# Mutating a minibinder against a transposase N-terminal domain protein

The starting design is a 94-residue minibinder that meets its target mainly through helix 1. The target is a transposase IS111A/IS1328/IS1533 N-terminal domain-containing protein.

Target sequence: MKRRIIGIDVGKNGGIVVYDTENNKLLECIKMPPTPKDLLDFLSIYKENSVCYLERVNGMTGQSASASFVFGESYGQLTMGLIACGIPTVTVSPQTWQKTIGLRNTDKLGKTEWKNILKKKAQQLFPYAKVTLATSDALLICEYGRIKEKE

Starting binder sequence: DFDRAFLEARLEFYARQIQDRIEELREIREDREERRRGGSRRQREREERVLRALEEAEEALEEFFRAYPDLYPYSAKARALLAESRRLREELRQ

The two are predicted to dock like this:
Amino acid sequence: MKRRIIGIDVGKNGGIVVYDTENNKLLECIKMPPTPKDLLDFLSIYKENSVCYLERVNGMTGQSASASFVFGESYGQLTMGLIACGIPTVTVSPQTWQKTIGLRNTDKLGKTEWKNILKKKAQQLFPYAKVTLATSDALLICEYGRIKEKE
Amino acid sequence: DFDRAFLEARLEFYARQIQDRIEELREIREDREERRRGGSRRQREREERVLRALEEAEEALEEFFRAYPDLYPYSAKARALLAESRRLREELRQ
Repeated sequence: MKRRIIGIDVGKNGGIVVYDTENNKLLECIKMPPTPKDLLDFLSIYKENSVCYLERVNGMTGQSASASFVFGESYGQLTMGLIACGIPTVTVSPQTWQKTIGLRNTDKLGKTEWKNILKKKAQQLFPYAKVTLATSDALLICEYGRIKEKE
Repeated sequence: DFDRAFLEARLEFYARQIQDRIEELREIREDREERRRGGSRRQREREERVLRALEEAEEALEEFFRAYPDLYPYSAKARALLAESRRLREELRQ
């Protein structure tokens, strides 16, 4: 099992979480770094003995052209950084990691309500972490990775 | 020691986040002073974005020190950057 599990919620409003499987604690729980250089410098700290779990992009349909371009730019910068650092990466759909964590939006709650439920779950799983809307999905994606790496 | 090396690299990363934002703010201030007018809408938006990023970098470094308090006495450069960041933000917000 890799010593470090990295969970990433892509985009400028997302976050990055790093979990240490040997000491069983969060090492990092941060908002997405503001520039591509900052992102690469951060990933470079964790080049070795790491695996990344990244949310698969499913939200591009129905977005404005400019919003889709900005998100695609962020996704490309991230994936190139992961490749440059040699970090093995697994993609996972939101439906899959949410189901694995035990959460499904069966009541068809609105986007904001559902995000707050996800945030509350992240805080329950990581009681000592500073959980924000920017970091909550990254925390849950990281937890999905922890479950999968133990299998 | 392996954990010490990672802690030092992480500290350097967080310190650089602050340092780079301070340098950006200094560039914005110098440009504004040379023009003797307020900045354009684009420049004002850039300044606000950098100020927000600086505040977030300060919070991140403070959280790092809360997690690893034994590093604080040996982190003079990072502490100086944190103090400079706070002073600069206060000046620009007044």

The binder's F6, A9 and F13 lie against the target's I45, with F6 also reaching R4 and F13 covering D41 and F42. Binder R10 and Y14 both engage E28 on a target strand. Further along, binder R16, Q17 and R21 make polar contacts with D38 and D41 on a target helix. From helix 2, binder E56 pairs with the target's K31.

All structures and outcomes here are computed rather than measured, with each effect judged by comparing predicted interfaces. Each round mutates the binder and compares the result with the incumbent, the best design so far.

## Round 1: D3N

D3N makes predicted binding far weaker. Binder D3, near the start of helix 1, has no consistent contact with the target, yet the asparagine variant cannot be placed reliably. The mutation removes a negative charge while keeping nearly the same shape, so charge may matter here, but the contacts do not explain the loss. The starting design remains the incumbent.

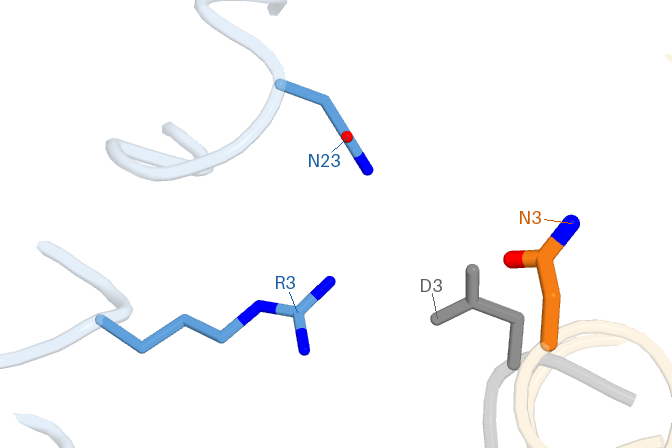
D3N laid onto the earlier design's pose near target R3 and N23, with the old side chain gray, the new one orange and target residues blue. Throughout, dashed lines are the polar contacts of just the one model drawn; the text goes by what most predictions agree on, which may be fewer bonds.

## Round 2: Y14R

With Y14R, the modelled interface improves. The tyrosine on helix 1 donates a hydrogen bond to the target's E28, and the arginine forms a salt bridge with the same residue. A full positive charge probably suits this carboxylate better than a neutral hydroxyl does. The variant becomes the incumbent.

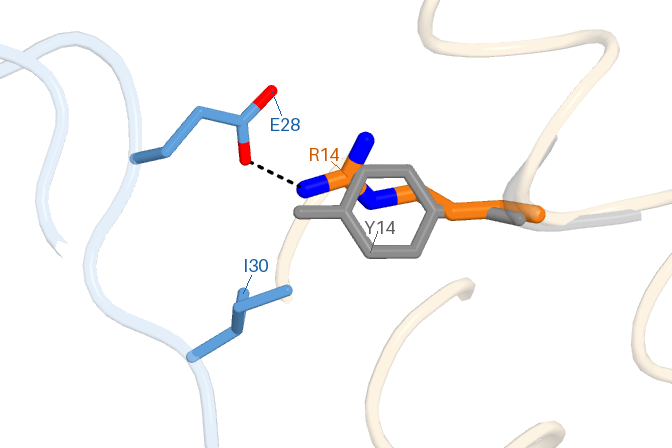
Y14R with target E28 and I30.

## Round 3: R10F

Computed binding goes down sharply with R10F. In the incumbent, binder R10 hydrogen-bonds to the target's L27 backbone and to Y46, rests against both residues, and forms a salt bridge with E28. Phenylalanine offers bulk but neither hydrogen-bond donors nor charge, which likely explains why the variant has no dependable pose. R10 stays.

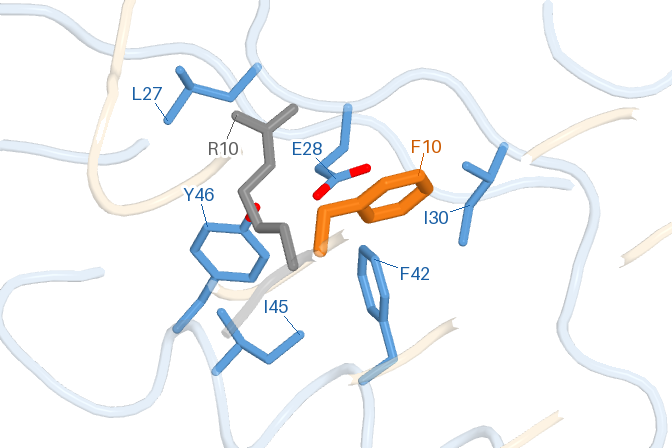
R10F laid onto the earlier design's pose, with target L27, E28, I30, F42, I45 and Y46.

## Round 4: A53N

The A53N variant is expected to be a stronger binder. Alanine at this helix 2 position makes no lasting contact, whereas asparagine reaches P34 in a target loop. No new hydrogen bond appears, so the benefit seems to come from a longer side chain meeting the proline ring. N53 joins R14 in the incumbent.

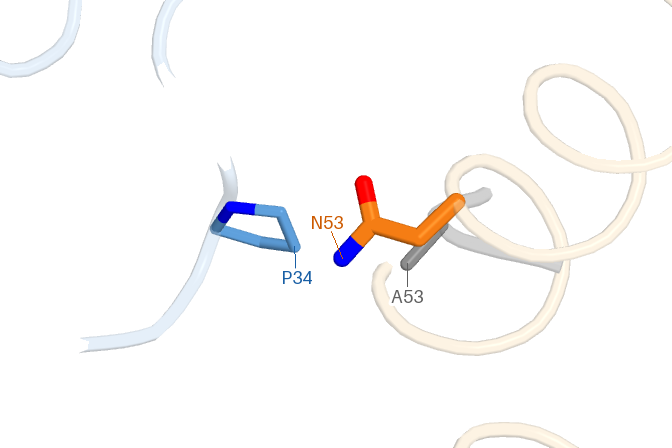
A53N beside target P34.

## Round 5: F6L

F6L is predicted to improve binding. In the incumbent, the phenylalanine on helix 1 leans on the target's R4, while the leucine settles against Y46 instead. A smaller, branched hydrophobic side chain may fit more comfortably beside this tyrosine, which binder R10 also contacts. L6 is carried forward.

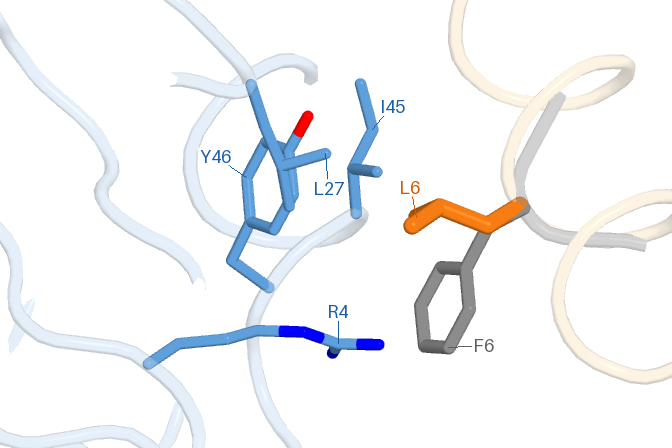
F6L with target R4, L27, I45 and Y46.

## Round 6: F13Q

The modelled interface deteriorates with F13Q. Binder F13 spans D38, D41, F42 and I45 on the target helix. Glutamine keeps the contacts with D41, F42 and I45 but loses D38, while binder R10 gains a contact with I45. A flexible polar amide is probably a poorer cover for F42 and I45 than a broad aromatic ring. The incumbent keeps F13.

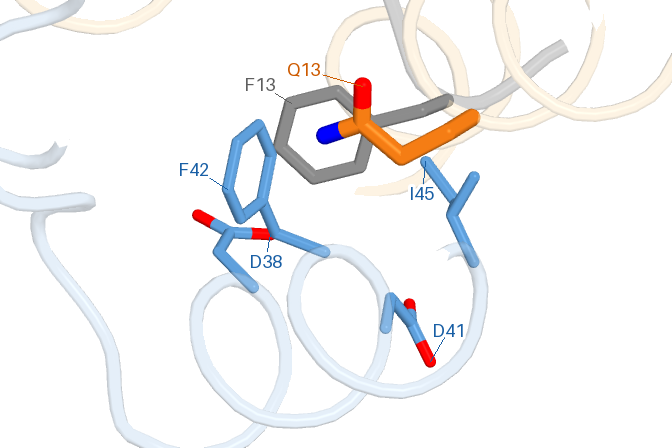
F13Q with target D38, D41, F42 and I45.

## Round 7: R16K

R16K leaves predicted binding essentially unchanged. The arginine on helix 1 lies along the target's D41 and forms a salt bridge with it, despite the positive charge of target K37 nearby. Lysine still lies along D41 and near K37 but lacks the salt bridge, suggesting that this particular bond is dispensable. With no gain, R16 is retained.

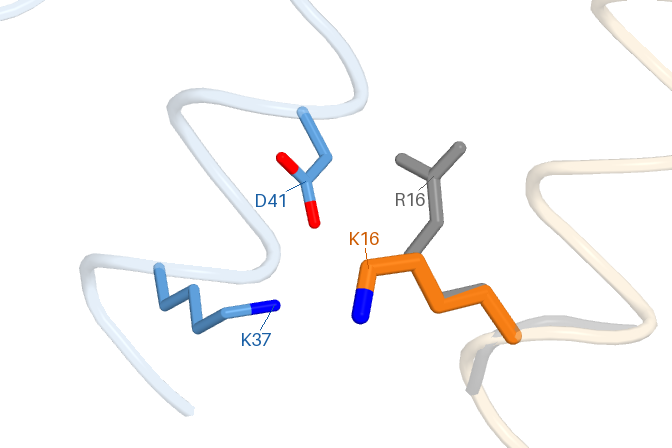
R16K with target K37 and D41.

## Round 8: D3E

Computed binding holds steady with D3E. In the current incumbent, binder D3 only grazes the target's N23, and the longer glutamate brushes both N23 and R3. Unlike the asparagine of round 1, glutamate keeps the negative charge. This fits the idea that charge matters more than length here, although the two mutations are made on different incumbents. D3 stays.

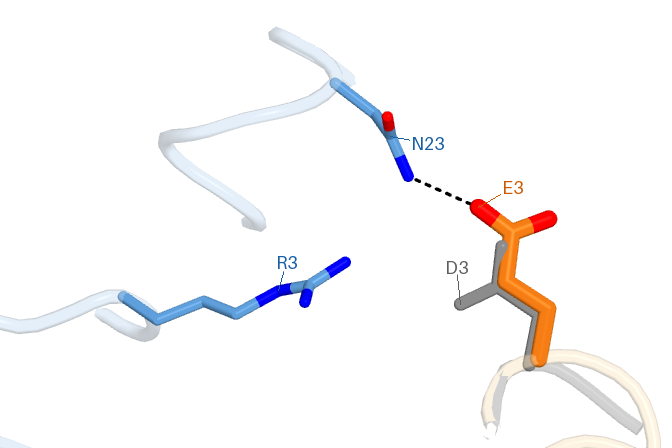
D3E near target R3 and N23.

## Round 9: D20E

The D20E variant is expected to bind about as well as the incumbent. Binder D20, on helix 1, forms a salt bridge with the target's K37 but sits near the similarly charged D38 and D41. Glutamate preserves the bridge and moves clear of those acids. Any relief from repulsion is apparently too small to matter, and the mutation is not kept.

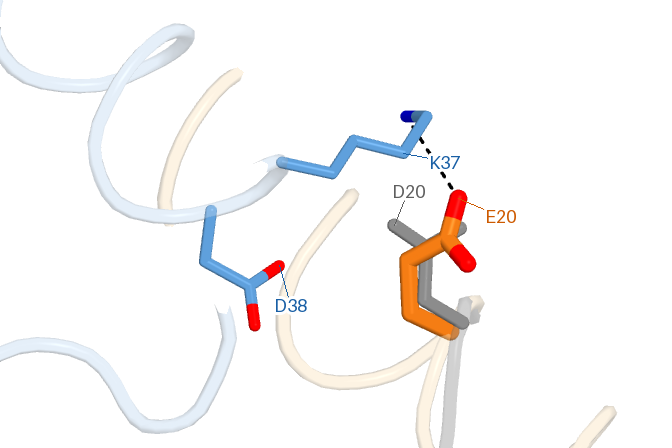
D20E with target K37 and D38.

## Round 10: A9P

With A9P, the modelled interface neither improves nor deteriorates. Binder A9 makes only glancing contact with the target's I45, while proline sits more firmly against it. Proline also lacks the backbone NH that a helix uses for hydrogen bonding, so a structural cost might offset the closer contact. The incumbent keeps A9.

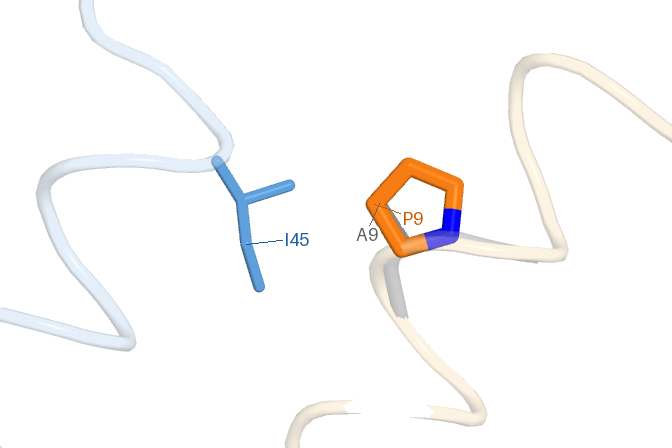
A9P beside target I45.

## Round 11: R10N

R10N is predicted to impair binding severely. Asparagine preserves the hydrogen bond to the target's Y46, but loses the bond to the L27 backbone, the salt bridge with E28 and the packing against L27 and Y46. Binder A9 moves into contact with I45, which does not make up the loss. A short, neutral side chain seems unable to span this site, and R10 remains.

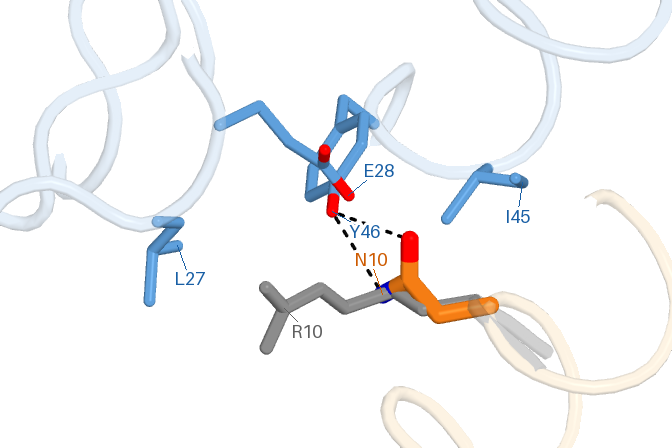
R10N with target L27, E28, I45 and Y46.

## Round 12: F2W

Predicted binding is about the same after F2W. Binder F2, at the tip of helix 1, rests against the target's R4, whereas tryptophan finds no regular partner. Since losing that contact has no evident cost, aromatic packing here probably contributes little. The incumbent is unchanged.

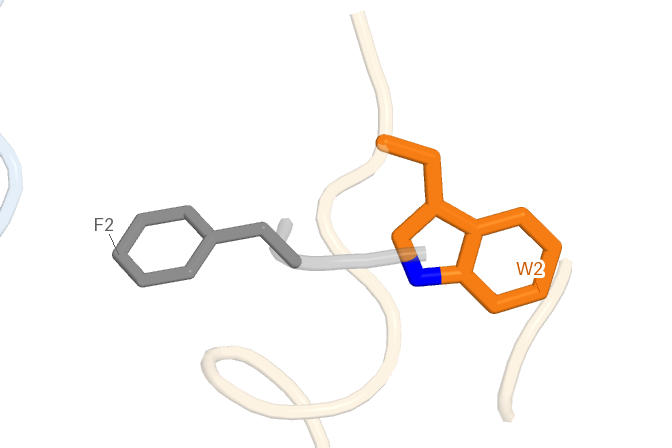
F2W with the old binder laid onto the new pose and no target residue close enough to be drawn.

## Round 13: E63D

E63D makes no appreciable difference to computed binding. Binder E63, on helix 2, forms a salt bridge with K130 in a target loop, and the shorter aspartate does the same. The flexible lysine can presumably accommodate either length. E63 is left in place.

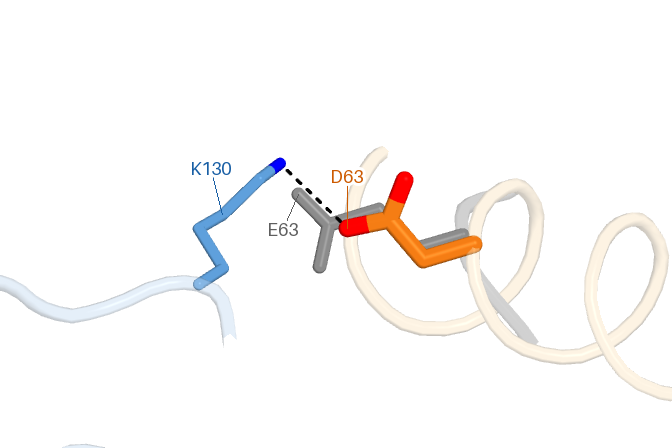
E63D with target K130.

## Round 14: R16V

The R16V variant is expected to be a weaker binder. Arginine's close contact and salt bridge with the target's D41 give way to a valine that scarcely reaches D41 or K37. Lysine is tolerated in round 7 without the bridge, so the loss more likely reflects reach, overall positive charge or valine's poorer fit in a helix. The incumbent keeps R16.

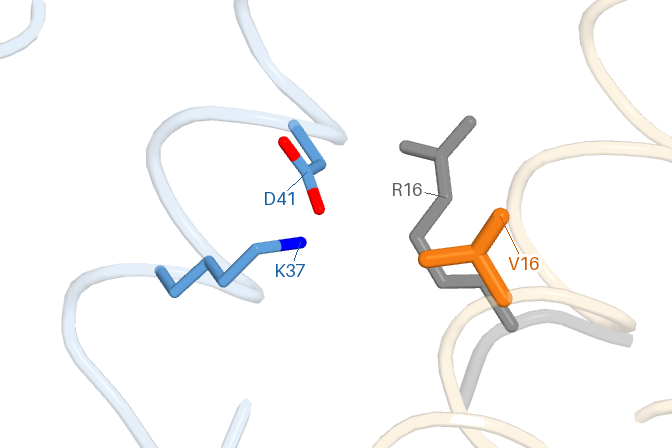
R16V with target K37 and D41.

## Round 15: R10W

Predicted binding is much weaker with R10W. The arginine's network with target L27, E28 and Y46 is replaced by no trustworthy binding arrangement. Tryptophan is large and can donate a hydrogen bond, but it is rigid and uncharged. Together with the phenylalanine and asparagine results, this suggests that the site needs arginine's combination of reach, charge and hydrogen bonding. R10 stays.

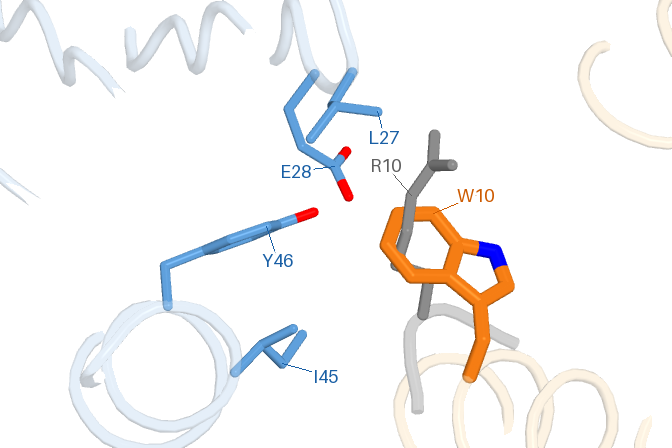
R10W laid onto the earlier design's pose, with target L27, E28, I45 and Y46.

## Round 16: F2E

Computed binding goes up with F2E. Where phenylalanine simply lies against the target's R4, glutamate forms salt bridges with both R3 and R4. Further along helix 1, binder Q17 regains the hydrogen bond to target D38 seen in the starting design. Given the neutral result for tryptophan, this basic patch appears to favor an opposite charge over aromatic bulk. E2 enters the incumbent.

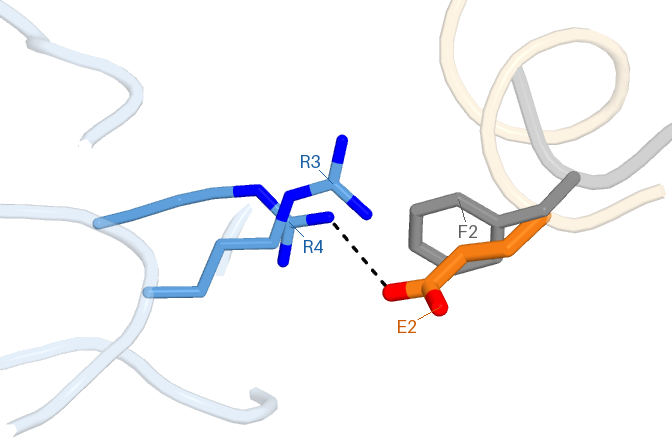
F2E with target R3 and R4.

## Round 17: Q17M

The modelled interface is no better or worse with Q17M. Glutamine's hydrogen bond to the target's D38 is exchanged for methionine's packing against D38 and P34. Meanwhile, binder R16 gains close contact with D41 and binder F13 loses touch with D38. These changes may roughly cancel, and Q17 is retained.

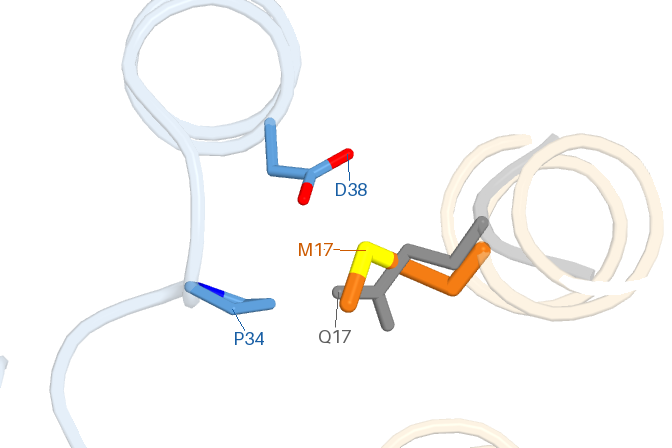
Q17M with target P34 and D38.

## Round 18: E30R

E30R has no discernible effect on predicted binding. Neither glutamate nor arginine at this helix 1 position makes a persistent contact with the target, which probably explains why reversing the charge is tolerated. The incumbent keeps E30.

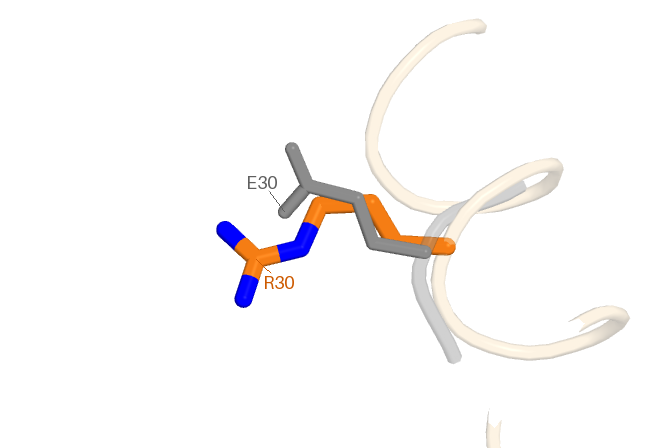
E30R, with no target residue close enough to be drawn.

## The final design

The best design carries F2E, F6L, Y14R and A53N. Its predicted binding is far stronger than that of the starting design, and its interface is modelled with confidence.

Final binder sequence: DEDRALLEARLEFRARQIQDRIEELREIREDREERRRGGSRRQREREERVLRNLEEAEEALEEFFRAYPDLYPYSAKARALLAESRRLREELRQ

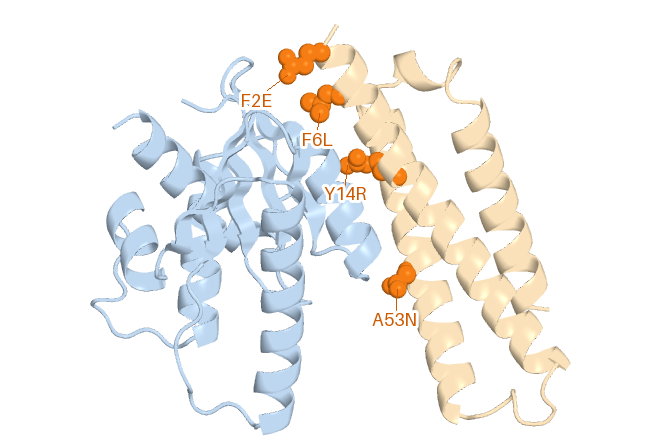
The whole final complex, with the target pale blue, the binder pale orange and the side chains that differ from the start shown as orange spheres.

## What this target wants from a binder

The predictions favor a helix whose charges complement the target along its length. Arginine at binder position 10 is central, linking the target's L27 backbone, E28 and Y46, and arginine at position 14 gives E28 another charged partner. Near the start of the helix, acidic side chains at positions 2 and 3 suit the target's R3 and R4. In the final model, binder D3 also forms a salt bridge with target R3, despite lying near target D20.

For packing, the predictions favor leucine at binder position 6 against target Y46, phenylalanine at 13 over target F42 and I45, and asparagine over alanine at 53 beside target P34. Position 16 does best with a long, positive side chain alongside target D41. Binder positions 20 and 63 accept either acid opposite target K37 and K130, respectively, and position 17 accepts glutamine or methionine. The salt bridges from binder R21 to target D38 and from binder E56 to target K31 are present in both the starting and final models, but their importance is untested.

Above all, the predictions argue against replacing binder R10 with an aromatic or short neutral residue, and against neutralizing D3, though the latter rests on a single mutation in the starting design. They also disfavor a polar amide at position 13 and a short, branched side chain at position 16.